Biochemist: The target is a phosphopantetheine-binding protein from Streptomyces gilvifuscus: VFDSADAATQPGTEAEQLIADIWSEVLDLPGLDIHTNFFALGGHSLLATRIVSRLRAALNTDIPLALIFDNPTIHTMAIALEELLLETVAEPTAADGASIERTPS

The starting nanobody, numbered sequentially along its chain, is: QVQLVESGGGLVQAGGSLRLSCAASGNIFSLYLVGWYRQTPGSQRELVATIVYRKGTDAGNTNYVDSVKGRFTISGDNAKNTVYLQMSSLKPEDTAVYYCNLDEIDEEELSAEDYWGQGTQVTVSS

Structure prediction before any mutation:
């Protein structure tokens, strides 16, 4: 096996670090391993809602609660978060498509 | 008000199998998380496995703690409001009271309410 279950695998991306900081505060646990399941750490659905609320506030983005339930480690949650944020950025523009013009309807 | 009833526990020799059931009664929202937990005397209750259900599908994620991967399978039957834990290759260290937990999740309110069963004893003899 080319990796081990290291004692704690530290965050390696900005998304992982943000999520780890929020989980640490909400769970009151320092030094979280990015591969450990939230629910195995003593997490439960009320704490999950607090995590998502904090994440929504930090990113000013409507992060779905399902993100943590479907992706219950820091690592997997970070991947899903990055994908969600890319979708949000890539959805430009109907409003700005004030290209208006003309079209009477 | 959801009530949960676990069943299927008992005494089994090491290497054997059991299937636990968690039957839910009452109305359940369309999104919920079900977990199996276990506890030995003097220890905290620990997670075994979870499954997320949506809207009458079995497409949600399952997750397992490492000590049971490959040996236990969580599954569900939405028509019967029942979740199962199929336990195989049982070891004496799997001996515990097993509890079912169901979290009803309200995504619009960003809130959850949880329910616990009373537990079913599993004893694995060597």

Structural biologist: Every structure and effect here comes from computational prediction, not measurement.

Biochemist: Is L110E, in the binder's CDR3, a gain-of-affinity substitution?

Structural biologist: No, predicted affinity is about unchanged, so the parent sequence stays. Leucine rests against target T49, V52, S53, R56 and L65. Glutamate trades that packing for a salt bridge to R56 but sits near the target's negative D62, so gains and losses may cancel.

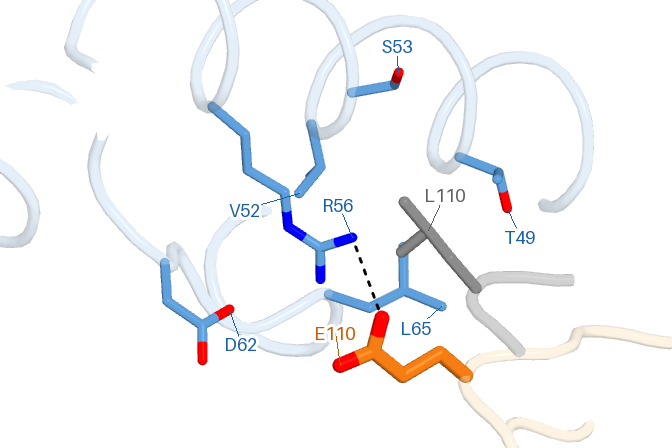
L110E beside target V52, R56, D62 and L65, with the old side chain gray, the new one orange and target residues blue. The close-ups each come from a single predicted structure, whose polar contacts are dashed; the description keeps to bonds found in a majority of the models.

Biochemist: Does L31M, in CDR1, compromise recognition of the target?

Structural biologist: No, predicted recognition is essentially unaffected. Leucine has no consistent contact, while methionine reaches target L65, A66 and F69. The extra contacts bring no evident benefit, and L31 stays.

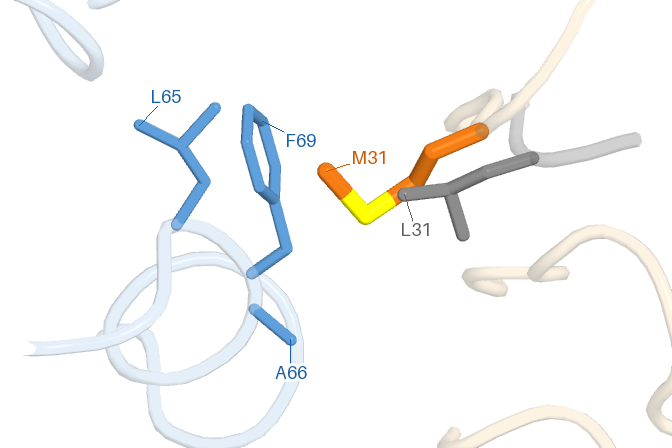
L31M with target L65, A66 and F69.

Biochemist: Does the CDR1 variant I28L outperform the parent sequence?

Structural biologist: No, they are predicted to perform alike, and I28 stays. Isoleucine makes no lasting target contact, and the variant's pose is too uncertain to interpret.

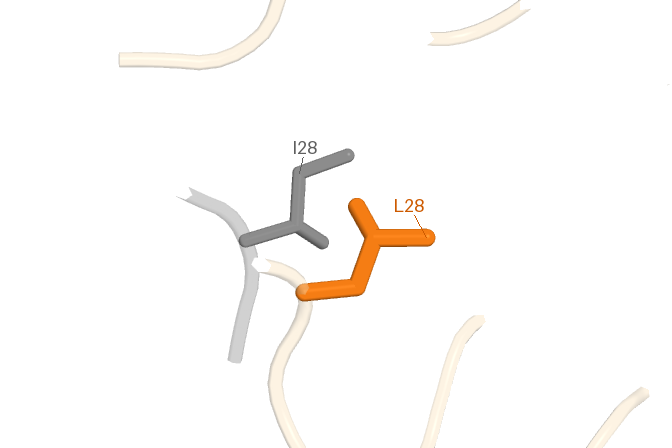
I28L, with no target residue near enough to draw.

Biochemist: Is the L110F version a better binder?

Structural biologist: Yes, it is predicted to be, and it becomes the parent sequence. Phenylalanine keeps leucine's contacts with target V52, S53, R56 and L65, while binder E107 gains one with target P64. The broad ring may fit this partly nonpolar patch better.

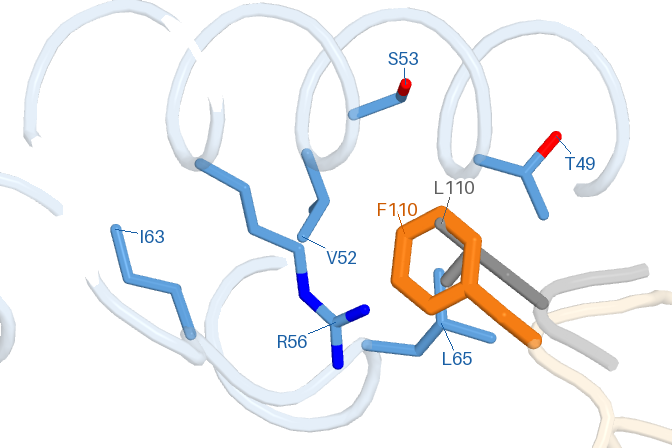
L110F with target T49, V52, S53, R56 and L65.

Biochemist: Does I105F/F110R, both in CDR3, raise affinity?

Structural biologist: No, it reduces predicted affinity and is dropped. In the parent sequence, I105 lies against target L65 and F69, next to F110's patch. The variant cannot be placed reliably, so crowding at 105 or repulsion between arginine and target R56 remain guesses.

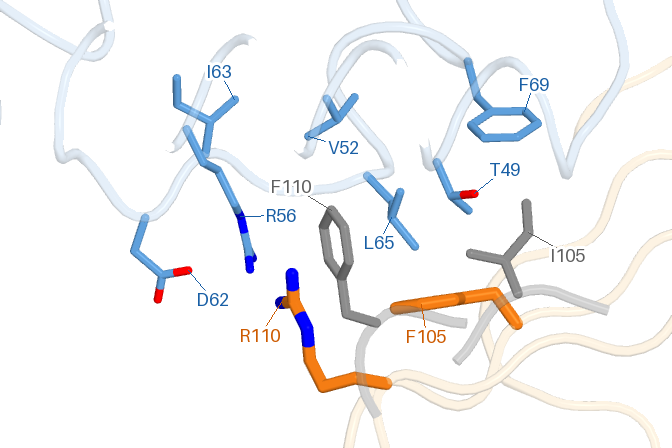
I105F/F110R laid onto the earlier design's pose, with target V52, R56, L65 and F69.

Biochemist: Does L31A/E107L compromise recognition?

Structural biologist: Yes, predicted recognition suffers severely, and the pair is discarded. Binder L31 touches target A66, while E107, in CDR3, contacts target P64 and L65 and hydrogen-bonds to the backbone of L65 and A66. The variant has no dependable pose. A leucine side chain cannot make such bonds, but shortening residue 31 may also matter.

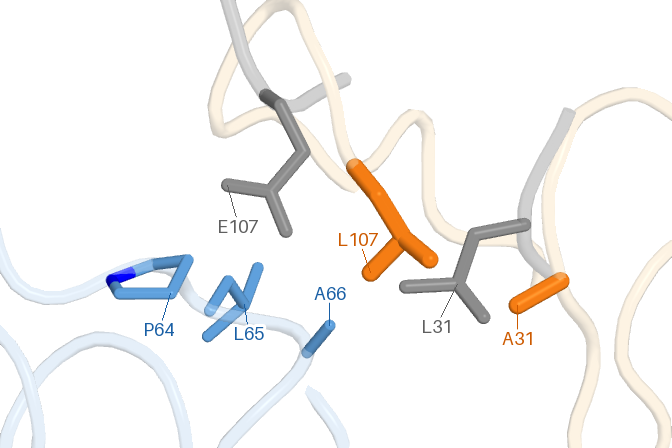
L31A/E107L with target P64, L65 and A66.

Biochemist: Does D103T, in CDR3, outperform the parent sequence?

Structural biologist: Yes, by a large predicted margin, so it is carried forward. Aspartate hydrogen-bonds to target S45. Threonine instead packs against target F69, and binder D114 takes up bonding to S45. A neutral side chain probably suits a spot beside an aromatic ring better than a charge, which is costly to strip of water.

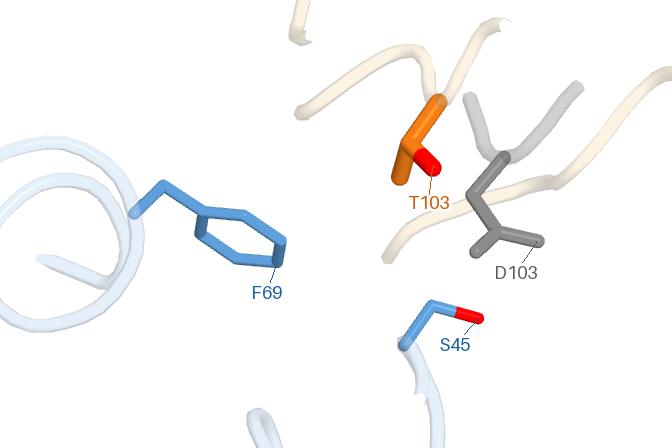
D103T with target S45 and F69.

Biochemist: Is the L33H/T103V version a better binder?

Structural biologist: Yes, the prediction favors it, and both substitutions are kept. Histidine, in CDR1, retains leucine's contacts with target F39 and F69, and valine retains threonine's with F69, while binder L31 slips from target A66. Aromatic contact at 33 or a fully nonpolar 103 could help, but their effects cannot be separated.

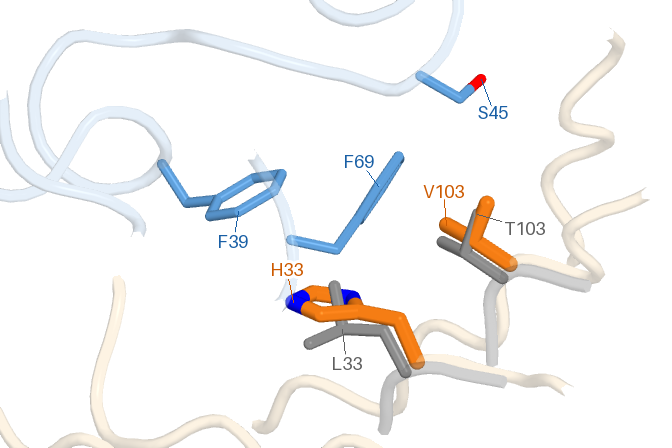
L33H/T103V with target F39, S45 and F69.

Biochemist: Does the CDR3 pair F110L/A112M bring a gain in affinity?

Structural biologist: No, predicted affinity falls sharply, and the parent sequence stands. Alanine touches only target F69, whereas methionine also reaches S45, A48, T49 and L65. Yet leucine at 110 keeps only R56 from phenylalanine's patch. The long methionine may be displacing its neighbor, on top of the ring's loss.

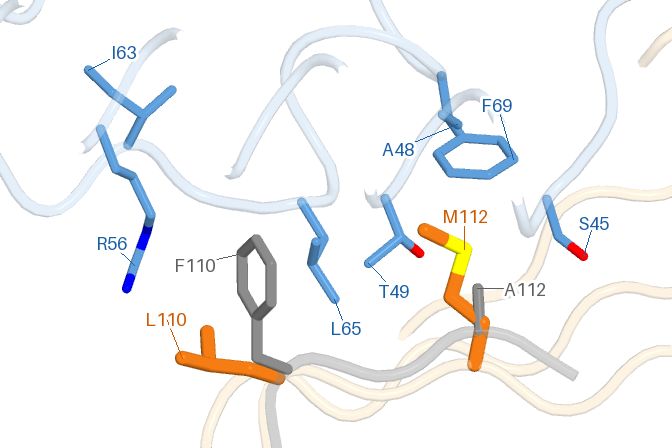
F110L/A112M with target S45, T49, R56, L65 and F69.

Biochemist: Does L31V/V52I/F110Y compromise recognition?

Structural biologist: Yes, predicted recognition is weaker, so none is kept. Valine at 31 loses a marginal contact with target A66. Isoleucine at binder position 52, in CDR2, adds target F69 to its contact with D70. Tyrosine hydrogen-bonds to the backbone of target I63 but gives up target T49 and V52. That lost packing is one possible cause.

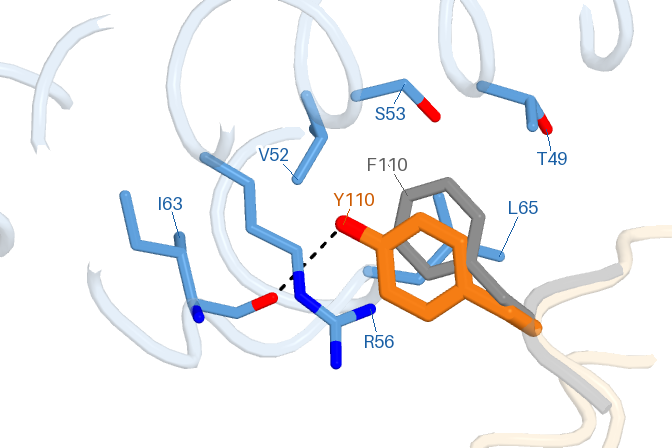
F110Y with target T49, V52, R56, I63 and L65.

Biochemist: Does L31S outperform the parent sequence?

Structural biologist: No, it is predicted to underperform, and L31 stays. Leucine only grazes target A66, and serine makes no stable contact. So small a loss hardly explains the result; nonpolar bulk may also support the binder's loop.

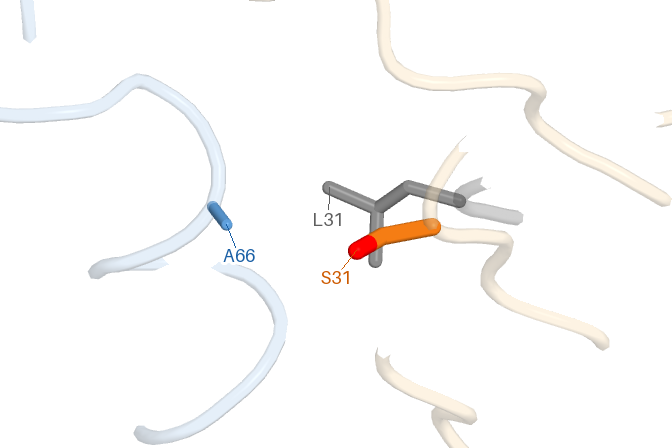
L31S with target A66.

Biochemist: Is I105L/F110Y a better binder?

Structural biologist: No, it is a poorer one in the prediction and is set aside. Leucine keeps isoleucine's contacts with target L65 and F69 and adds A66. Tyrosine again loses target T49 and V52, suggesting that its hydroxyl shifts the ring, though either substitution could be responsible.

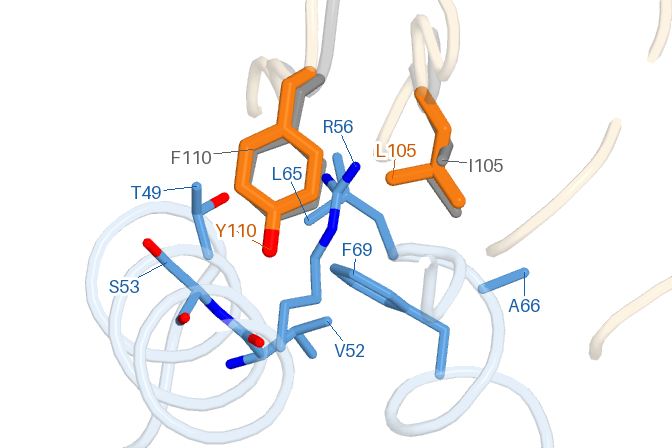
I105L/F110Y with target T49, V52, L65, A66 and F69.

Biochemist: Is L31I a gain-of-affinity substitution?

Structural biologist: No, expected affinity is much the same, so leucine remains. Both residues just brush target A66. Together with methionine and serine, this suggests that nonpolar bulk matters more here than exact shape.

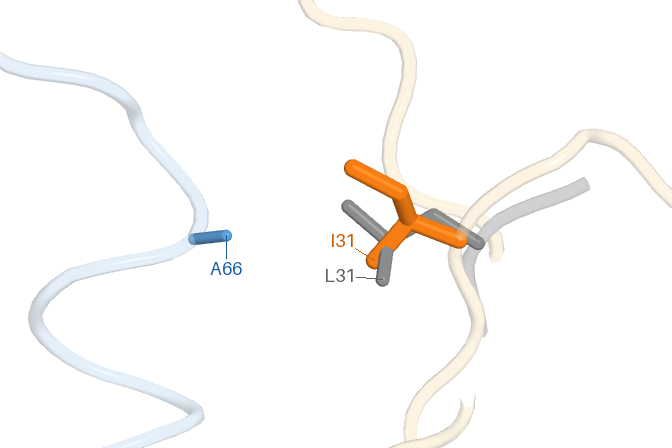
L31I with target A66.

Biochemist: Does I28L/A112V/D114E compromise recognition?

Structural biologist: No, predicted recognition improves, and this becomes the parent sequence. Residue 28 still has no regular contact. Valine at 112 adds target S45 and T49 to alanine's F69 contact, while binder F110 lets go of T49. Glutamate at 114, in CDR3, preserves aspartate's hydrogen bond to S45. Since I28L alone was neutral earlier, the CDR3 pair is the likelier source, perhaps through snugger packing.

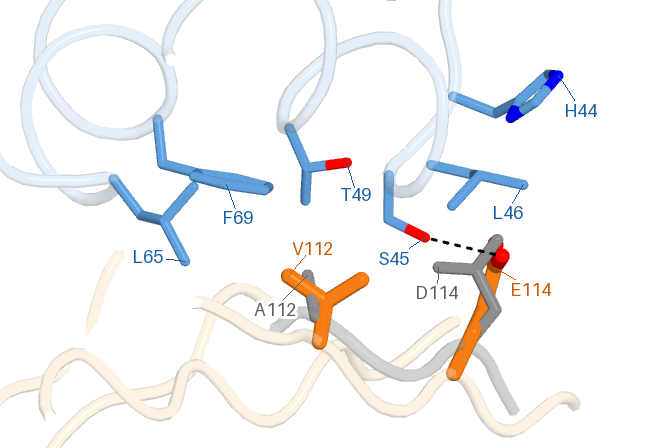
A112V/D114E with target S45, T49 and F69.

Biochemist: Does F110Y/V112T/E114L outperform the parent sequence?

Structural biologist: No, it is predicted to underperform and is not adopted. Tyrosine bonds to the backbone of target I63 but loses target V52. Threonine gains a hydrogen bond to target S45 but loses T49, and leucine merely skims S45, without glutamate's bond. The new bonds apparently fail to repay these losses.

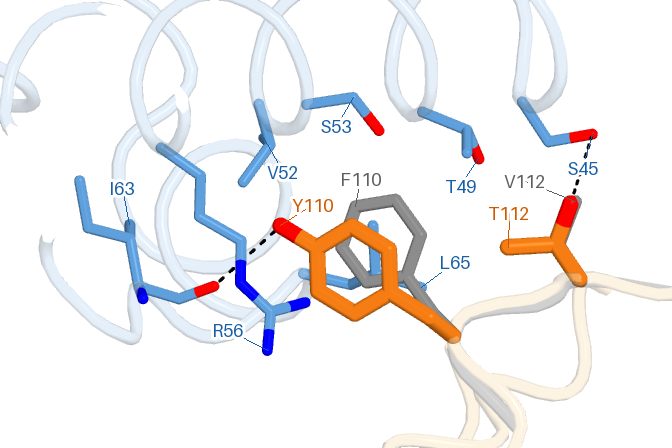
F110Y/V112T with target S45, T49, V52, R56 and I63.

Biochemist: Is the G56Y version, changed in CDR2, a better binder?

Structural biologist: No, they are predicted to be on par, and glycine stays. Neither residue engages the target consistently, so the ring seems to add nothing.

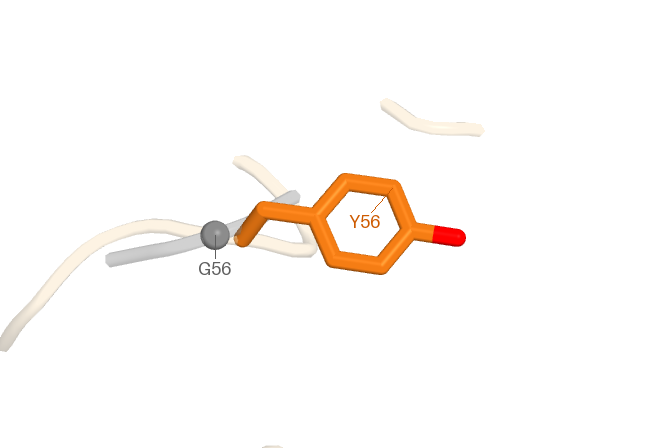
G56Y, with no target residue near enough to draw.

Biochemist: Which candidate is best overall?

Structural biologist: The one carrying I28L/L33H/D103V/L110F/A112V/D114E. It has a confidently modelled interface and is predicted to bind far better than the start.

Its sequence is: QVQLVESGGGLVQAGGSLRLSCAASGNLFSLYHVGWYRQTPGSQRELVATIVYRKGTDAGNTNYVDSVKGRFTISGDNAKNTVYLQMSSLKPEDTAVYYCNLVEIDEEEFSVEEYWGQGTQVTVSS

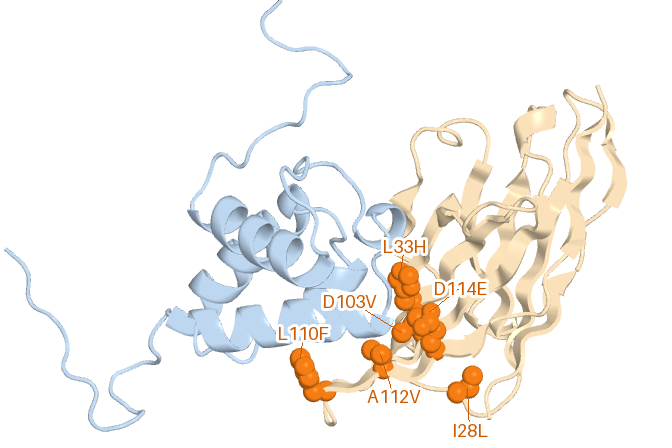
The final complex, with the target pale blue, the binder pale orange and side chains that differ from the start as orange spheres.

Biochemist: What does this target want from a binder?

Structural biologist: The predictions favor close, largely nonpolar packing around target F69 and L65. The binder supplies compact, uncharged side chains at 103 and 112, isoleucine at 105, and H33 against target F39 and F69. At 110 they favor phenylalanine, spanning target V52, S53, R56 and L65, and at 31 a sizable nonpolar residue.

Polar contacts complete the interface: binder E107 bonds to the backbone of target L65 and A66, E114 bonds to target S45, and R54 pairs with target D70. Binder V52 and framework residues L47, N61 and N63 also make contact, though none was varied alone.

The predictions argue against aspartate at 103 and serine at 31. They also caution against tyrosine or arginine at 110, phenylalanine or leucine at 105, methionine at 112 and leucine at 107 or 114, although these appear only in combinations. More contacts or a new hydrogen bond need not improve predicted binding, especially when existing packing is lost.